Changing a nanobody against a nuclear pore complex subunit

The target is a Bacteroidota protein annotated as a nuclear pore complex subunit, possibly one domain of it.

Target sequence: METIEIVGTNKSPFVKFDAEVGLIEIKGRSAIENTIEFYKPLVEWISLYRSSPKASTEIKIYLEYFNTATSKCLTDLFKEIDALFKDGYQVNFNWYYEDEDILESGQDYQSFLKVPFNMVELEIAD

Starting nanobody, numbered sequentially along the chain: QVQLVETGGGLVQTGGSLRLSCKASGRPLSRYTMGWFRQAPGKERDFVAKISSLRGRTTYADSVKGRFTISRDNASNMVYLLMNNLKPEDTAVYYCAAVSAPGGVGRYAEDYEYWGQGTQVTVSS

In silico complex, binder last:
Amino acid sequence: METIEIVGTNKSPFVKFDAEVGLIEIKGRSAIENTIEFYKPLVEWISLYRSSPKASTEIKIYLEYFNTATSKCLTDLFKEIDALFKDGYQVNFNWYYEDEDILESGQDYQSFLKVPFNMVELEIAD
Amino acid sequence: QVQLVETGGGLVQTGGSLRLSCKASGRPLSRYTMGWFRQAPGKERDFVAKISSLRGRTTYADSVKGRFTISRDNASNMVYLLMNNLKPEDTAVYYCAAVSAPGGVGRYAEDYEYWGQGTQVTVSS
């Protein structure tokens, strides 16, 4: 499978999806106007990855901010990851947060998914 | 569909108190993050406060911390904003807003899906 790597901006996150090592990483800010167009290929990638996944997949979600349009797209994305977990593969789901708003968002997602989230607190460097 | 109606606005003196109410209908509030925003003439809607859906955590704008309290009563589908020690700078139309969980971070107007019509608060000197 082709690796996805997208450079982040102040409105769109960094993305690294690598099937060779089993990595799904999204980092930064997501306030994109055409949110579906950005996330649909990412959801499709995970769906294809599930057909021949690694035994263990590392998920790293570190969002400093995301709008509601992003939140709805992330629901679809995380359901694909949840299906990977339900298929019996190991999924290490890391939800990184700097503040309680982001922590609570992660808890909302975990409330309707089966994959357990590791809630990882980050210290604000500056 | 959620319909939101604000009440409790009015004219009050500096240092006074008001309690705003927001009645929700159409759906139970238990899965909604609720927020209050305010808009002064010629300005954008500014965040005032929010209360989260699942854990009831409250967040306030710095300008209102210690003076305003947001609360909710899911049994009656009500959200409240108790405003103490009011200042002329608090004069605005106050809006109740809602977003279904999981929503965005919840501090910006674009994060909210449903809005009330607003209630005027005027603080006289």
């Amino acid at each position: 499978m082709e690796t996805i790597e997208i450079v982040g901006t102040n409105k769109s996150p960094f993305v690294k999806f690598d099937a060779e090592v089993g990595l799904i990483e999204i980092k930064g800010r997501s306030a994109i106007e055409n949110t579906i167009e950005f996330y649909k290929p990412l959801v499709e990638w995970i769906s294809l990855y599930r057909s021949s996944p690694k035994a263990s997949t590392e998920i790293k979600i570190y969002l400093e901010y995301f709008n509601t349009a992003t939140s709805k797209c992330l629901t679809d994305l995380f359901k694909e990851i949840d299906a990977l977990f339900k298929d019996g593969y190991q999924v290490n789901f890391n939800w990184y947060y700097e503040d309680e708003d982001i922590l609570e968002s992660g808890q909302d997602y975990q409330s309707f998914l089966k994959v357990p989230f590791n809630m990882v607190e980050l210290e604000i460097a500056d | 569909q959620v319909q939101l109606v604000e009440t409790g606005g009015g004219l009050v003196q500096t240092g006074g108190s008001l309690r705003l109410s927001c009645k929700a209908s159409g759906r139970p509030l238990s899965r909604y993050t609720m927020g209050w925003f305010r808009q002064a003439p010629g300005k954008e809607r500014d965040f005032v406060a929010k209360i989260s859906s699942l854990r009831g955590r409250t967040t306030y704008a710095d300008s209102v911390k210690g003076r305003f309290t947001i609360s909710r009563d899911n049994a009656s589908n009500m959200v409240y904003l108790l405003m103490n020690n009011l200042k002329p700078e608090d004069t605005a139309v106050y809006y109740c807003a809602a977003v279904s969980a999981p929503g965005g971070v919840g501090r910006y107007a674009e994060d909210y899906e449903y809005w009330g019509q607003g209630t005027q608060v005027t603080v006289s000197s």

All structures and outcomes here are computed predictions, not laboratory measurements.

Problem 1. The starting binder is the first parent sequence. How does it fare with G103V and Y108R in CDR3?

Solution. It ranks about the same, so the parent sequence stays. Binder position 103 moves its backbone hydrogen bond from target S71 to T68. R108 keeps the tyrosine's packing against target Y65 and adds a hydrogen bond. Neighbouring residues gain some contacts and lose others, which may cancel out.

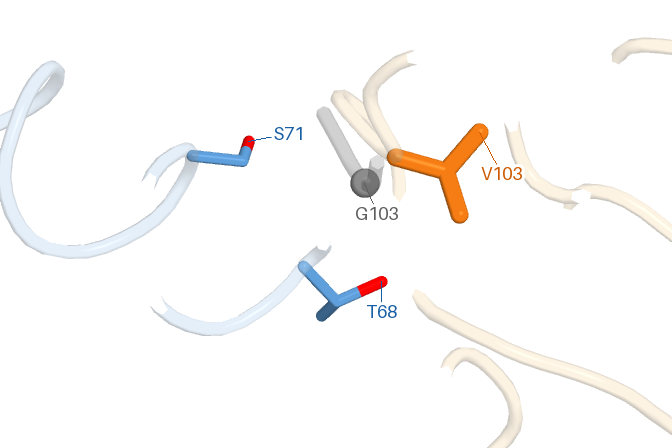
G103V near target T68 and S71, with the old side chain gray, the new one orange and target residues blue. The close-ups each come from a single predicted structure, whose polar contacts are dashed; the description keeps to bonds found in a majority of the models.

Problem 2. What follows from S53T and L54S in CDR2, with E113Q in CDR3?

Solution. The variant ranks far worse and is dropped. It has no reliable pose. Likely costs are the leucine's packing against target D108 and the salt bridge to target K72, which neutral glutamine cannot form.

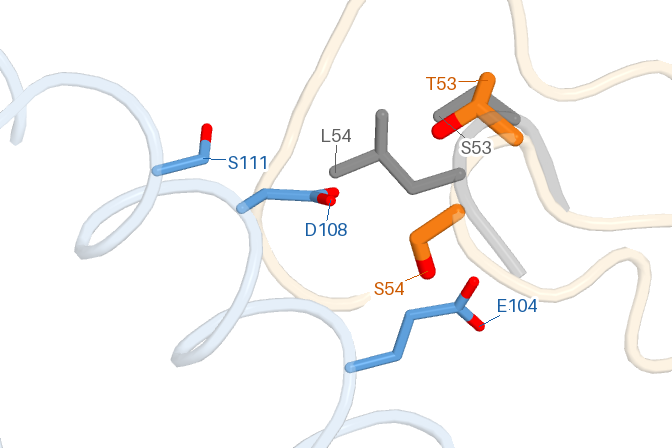
L54S and S53T overlaid on the parent's pose, near target E104, D108 and S111.

Problem 3. How does S53P in CDR2 fare alongside V105A and Y108R in CDR3?

Solution. This is a far poorer predicted binder, and the parent sequence stands. Binder V105 rests against target Y65, F66 and D101, a patch alanine may be too small to cover. The variant's placement is uncertain, however, and the other changes could also be responsible.

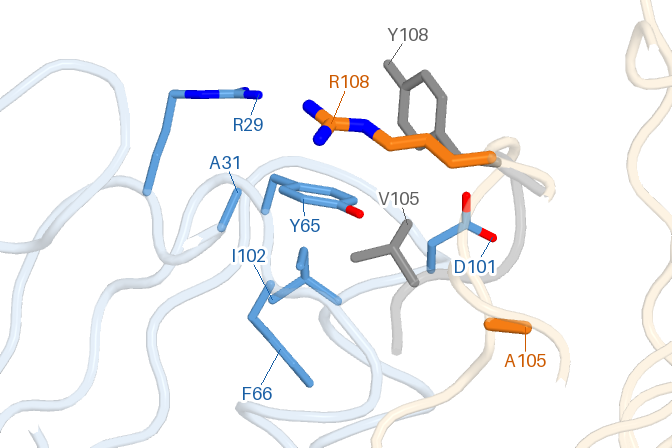
V105A and Y108R overlaid on the parent's pose, near target Y65, F66, D101 and I102.

Problem 4. What happens when G103V is paired with V105Q in CDR3?

Solution. The pair ranks better and is carried forward. Binder position 103 now hydrogen-bonds through its backbone to target S105 instead of S71. Q105 gives up valine's contacts with target F66 and D101, but packs against Y65 and I102 and hydrogen-bonds to the E64 backbone. Glutamine's length and polar tip plausibly suit this mix of side chains and exposed backbone, though it is not tested alone.

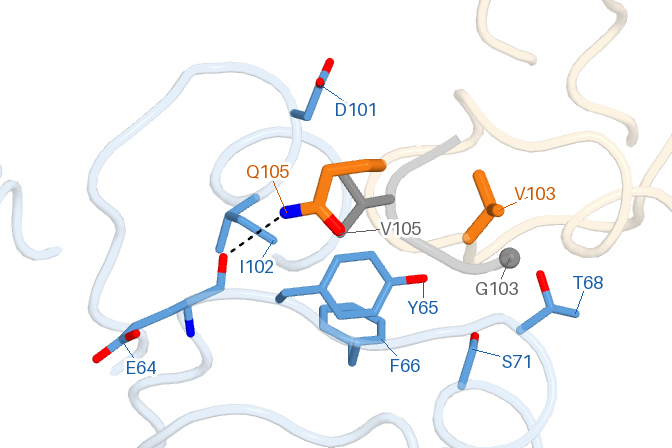
V105Q and G103V, with target residues including E64, Y65, S71 and I102.

Problem 5. This round brings T33N in CDR1, and A101P and E113D in CDR3. Where does it rank?

Solution. It ranks better and becomes the parent sequence. P101 packs against target D108, which alanine only grazed, and may also stiffen the loop. D113 preserves the salt bridge to target K72, while binder position 33 still makes no lasting contact. Hydrogen bonds appear elsewhere, to target F66, N67 and T68. No single change can take the credit.

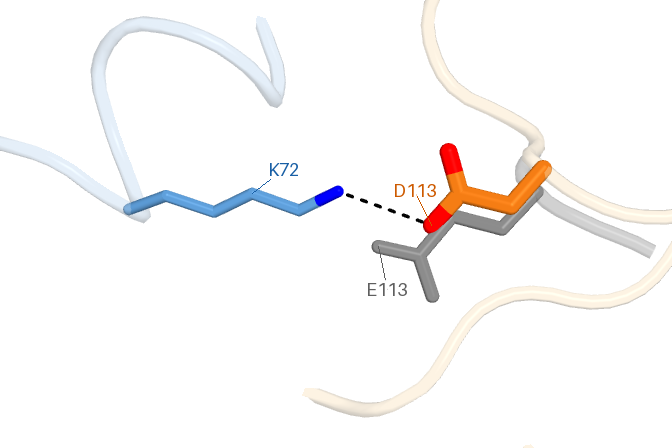
E113D beside target K72.

Problem 6. What do P101K and G104Q do in CDR3?

Solution. They give a far poorer predicted binder and are discarded. In the parent, P101 lies against target D108 and the G104 backbone hydrogen-bonds to target T68. The variant cannot be placed reliably; replacing both a proline and a glycine may reshape the loop.

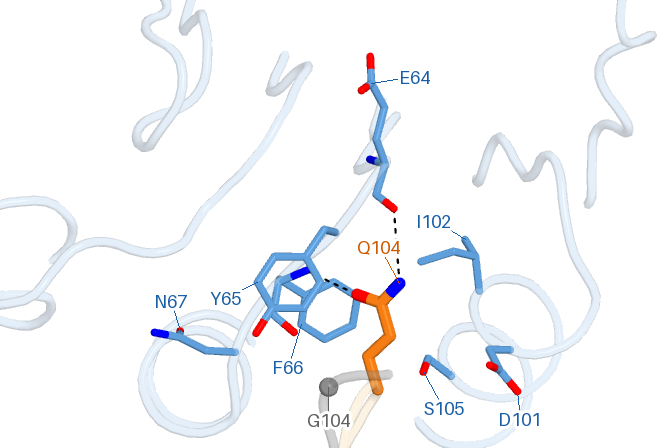
G104Q, with target residues including Y65, F66, N67 and S105.

Problem 7. How does CDR3 respond to P102L, V103T and G104L?

Solution. The design ranks far worse, so nothing is kept. The parent's three residues make backbone hydrogen bonds to target S71, S105 and T68, and P102 also nestles against target D108, Y109 and F112. Two leucines may crowd this snug segment, but there is no dependable pose to confirm it.

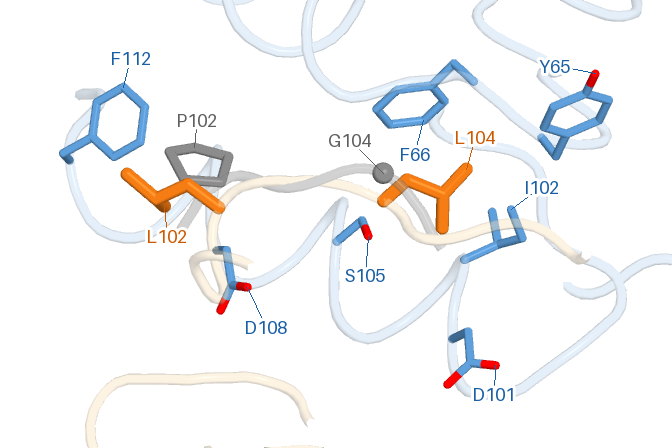
P102L and G104L, with target residues including F66, S105, D108 and F112.

Problem 8. What is the effect of L54E and R55P in CDR2, with Y108D in CDR3?

Solution. A far poorer predicted binder results, and the parent sequence remains. R55 forms salt bridges with target E104 and D108 and a hydrogen bond with Q107, whereas proline holds no steady contact. Binder position 54 stays marginal, and Y108D trades packing against target Y65 for a hydrogen bond. Removing a positive charge and adding two negative ones probably suits this acidic surface badly.

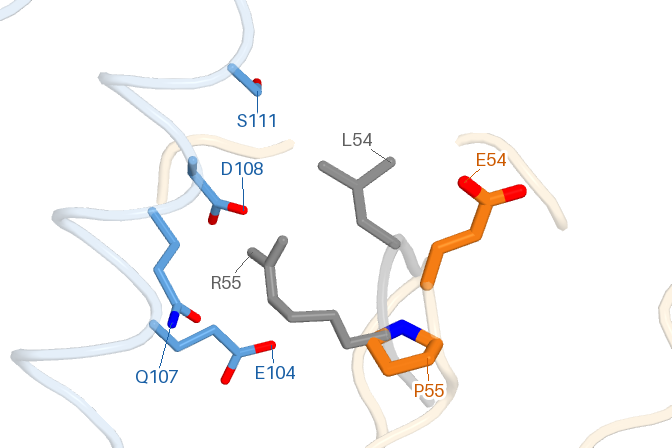
R55P and L54E near target E104, Q107, D108 and S111.

Problem 9. How do S52Q and R55K in CDR2 compare with the parent sequence?

Solution. They rank far worse and are set aside. Lysine keeps arginine's charge, yet of its contacts retains only the packing against target Q107. Q52 exchanges serine's hydrogen bond to target E104 for packing there and a bond to D108. New contacts from binder K50 and L54 apparently do not compensate. Arginine's broad, forked tip may matter, although both changes are suspects.

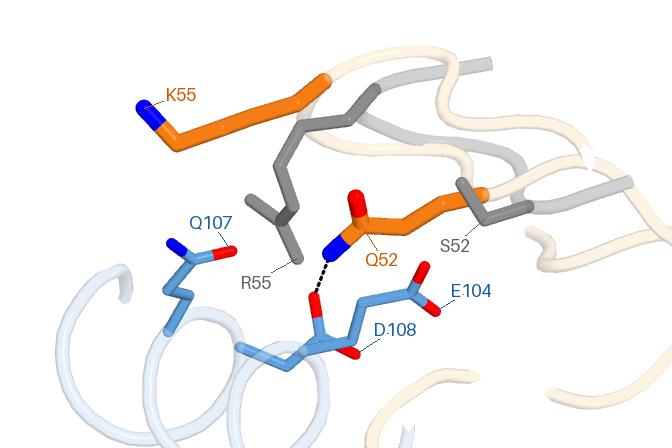
R55K and S52Q near target E104, Q107 and D108.

Problem 10. What does G106A do on its own in CDR3?

Solution. It makes a far better predicted binder, the new parent sequence. Neither glycine nor alanine steadily touches the target, so the effect appears indirect. Neighbouring Q105 now hydrogen-bonds to target D99 and reaches the F66 backbone through its side chain instead of its backbone, while bonds from binder G104 and E110 disappear. Alanine, being less flexible, may settle the loop into a shape that positions Q105 well.

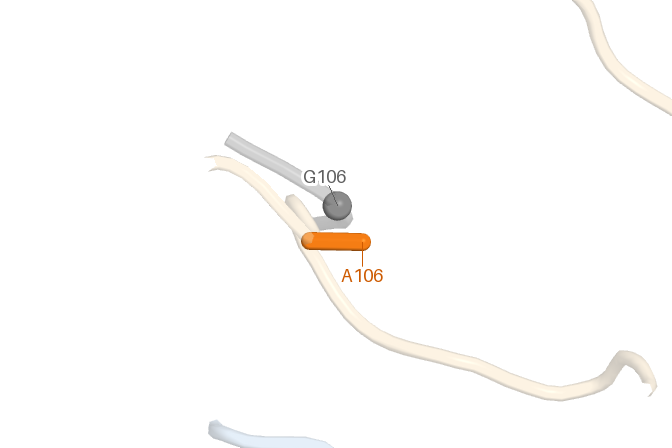
G106A, with no target residue near enough to be drawn.

Problem 11. Where do R55H in CDR2 and R107K and Y108L in CDR3 leave the design?

Solution. Its rank is essentially unchanged, and the parent sequence is retained. H55 loses arginine's salt bridges but still contacts target E104 and Q107. K107 gives up the bridge to target D101, and L108 only brushes target Y65. New packing by binder L54 against target E104, Q107 and D108 may offset these losses.

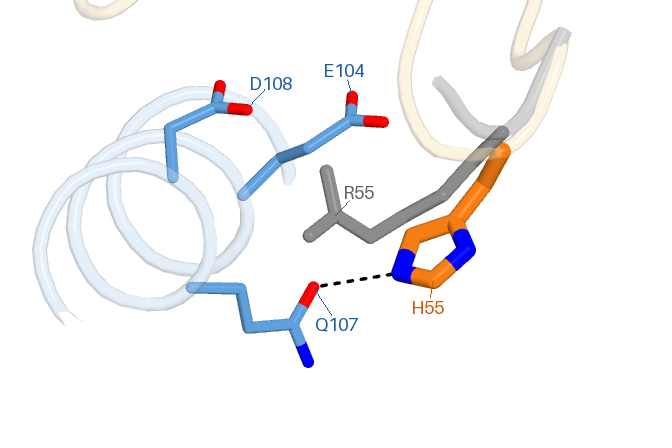
R55H near target E104, Q107 and D108.

Problem 12. What comes of L54V and R57F in CDR2, plus V103F in CDR3?

Solution. The combination ranks far worse and is not kept. Binder L54 makes little contact in the parent, but R57 forms salt bridges with target D101 and E104, which phenylalanine cannot do. A bulky ring at binder position 103 might also disturb the backbone bond to target S105. Without a trustworthy pose, both explanations are tentative.

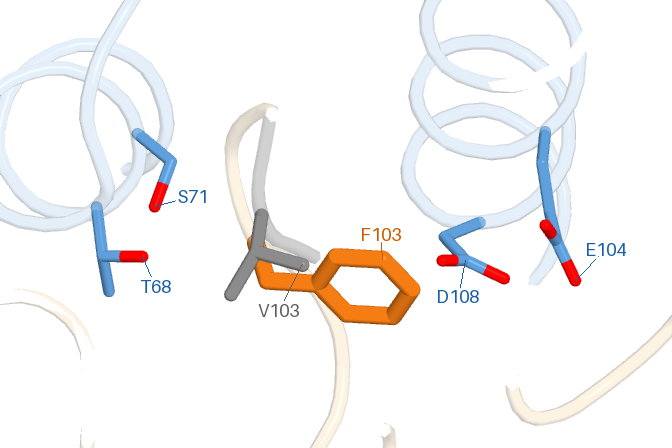
V103F near target T68, S71, E104 and D108.

Problem 13. How does P102V fare alone in CDR3?

Solution. It is a far poorer predicted binder, so proline stays. Valine keeps the backbone bond to target S71 and the packing against D108, Y109 and F112, even adding S105. Binder Q105 loses its bond to target F66, but the contacts hardly explain so large a drop. Proline's hold on the backbone may be what counts.

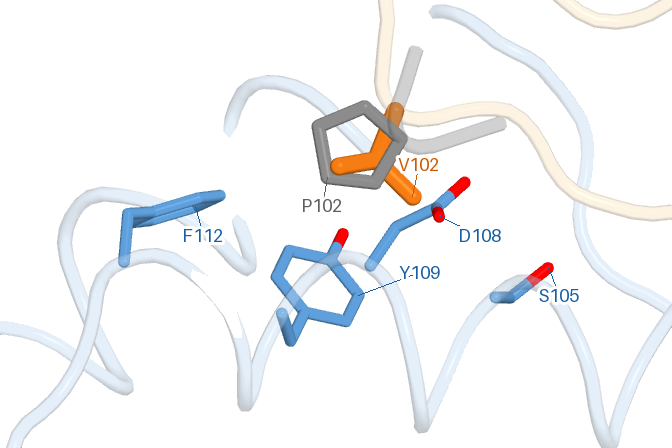
P102V near target S105, D108, Y109 and F112.

Problem 14. What about E110S, further along CDR3?

Solution. The variant ranks about level and is not adopted. Glutamate only skims target N67 and serine makes no stable contact, so there seems little to lose.

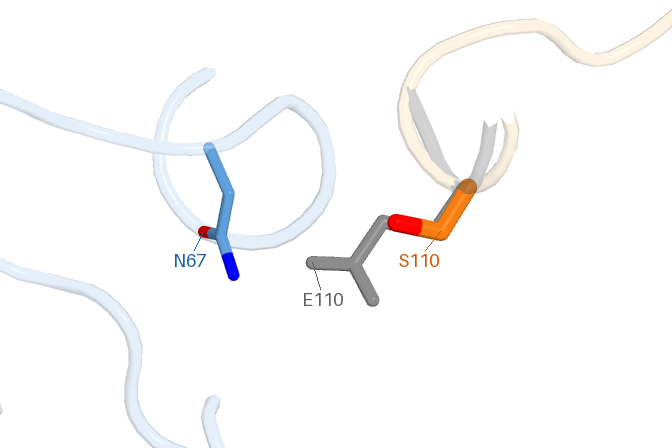
E110S beside target N67.

Problem 15. What results from S52D in CDR2 with V103P in CDR3?

Solution. The pair ranks far worse, leaving the parent sequence in place. No convincing pose emerges. Aspartate may repel target E104, serine's hydrogen-bond partner. Proline restricts the backbone and lacks an amide hydrogen, which could disrupt the bond to target S105.

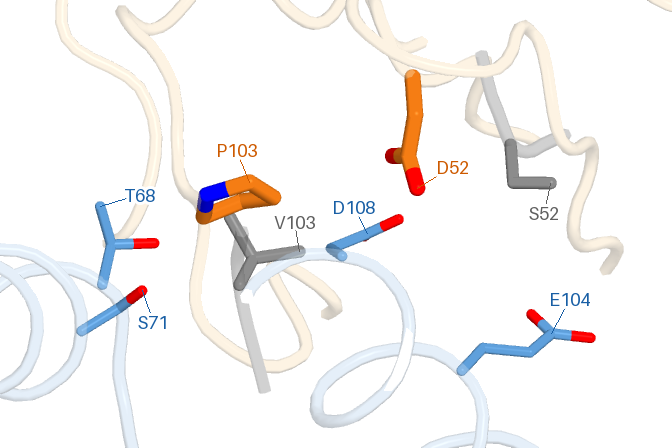
V103P and S52D near target T68, S71, E104 and D108.

The best design overall comes from round 10 and carries T33N, A101P, G103V, V105Q, G106A and E113D. It ranks far better than the start, and its interface is modelled with confidence.

Final sequence: QVQLVETGGGLVQTGGSLRLSCKASGRPLSRYNMGWFRQAPGKERDFVAKISSLRGRTTYADSVKGRFTISRDNASNMVYLLMNNLKPEDTAVYYCAAVSPPVGQARYAEDYDYWGQGTQVTVSS

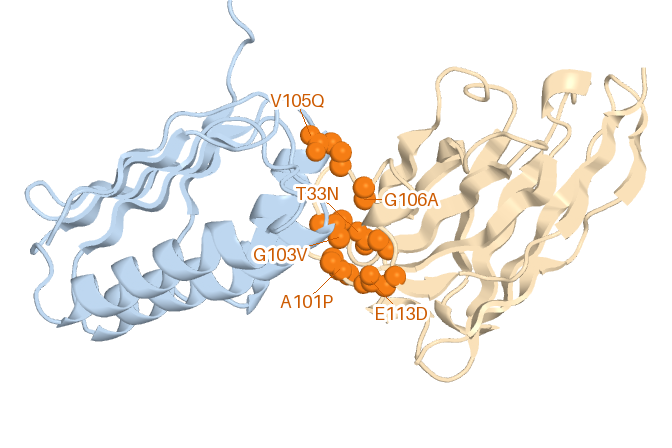
The final complex, with the target pale blue, the binder pale orange and side chains that differ from the start as orange spheres.

Against this target, the predictions favor positive and hydrogen-bonding side chains facing the acidic helix. Binder K50, R55, R57 and R107 form salt bridges among target D101, E104 and D108, supported by the small, neutral S52. Not every bridge is essential, as round 11 shows. Target K72 takes an acidic partner at binder position 113, while binder D111 and Y108 engage target T68 and Y65, respectively.

In CDR3, the clearest preferences, each tested alone, are proline at 102, against target Y109 and F112, and alanine at 106, probably for loop shape. P101, V103 and the long, polar Q105 are favored in combination with other changes. The predictions argue against replacing P102 and, less certainly because the changes come in groups, against adding acids to CDR2, removing R57, putting proline or lysine at binder position 55, or placing bulky side chains at binder position 104.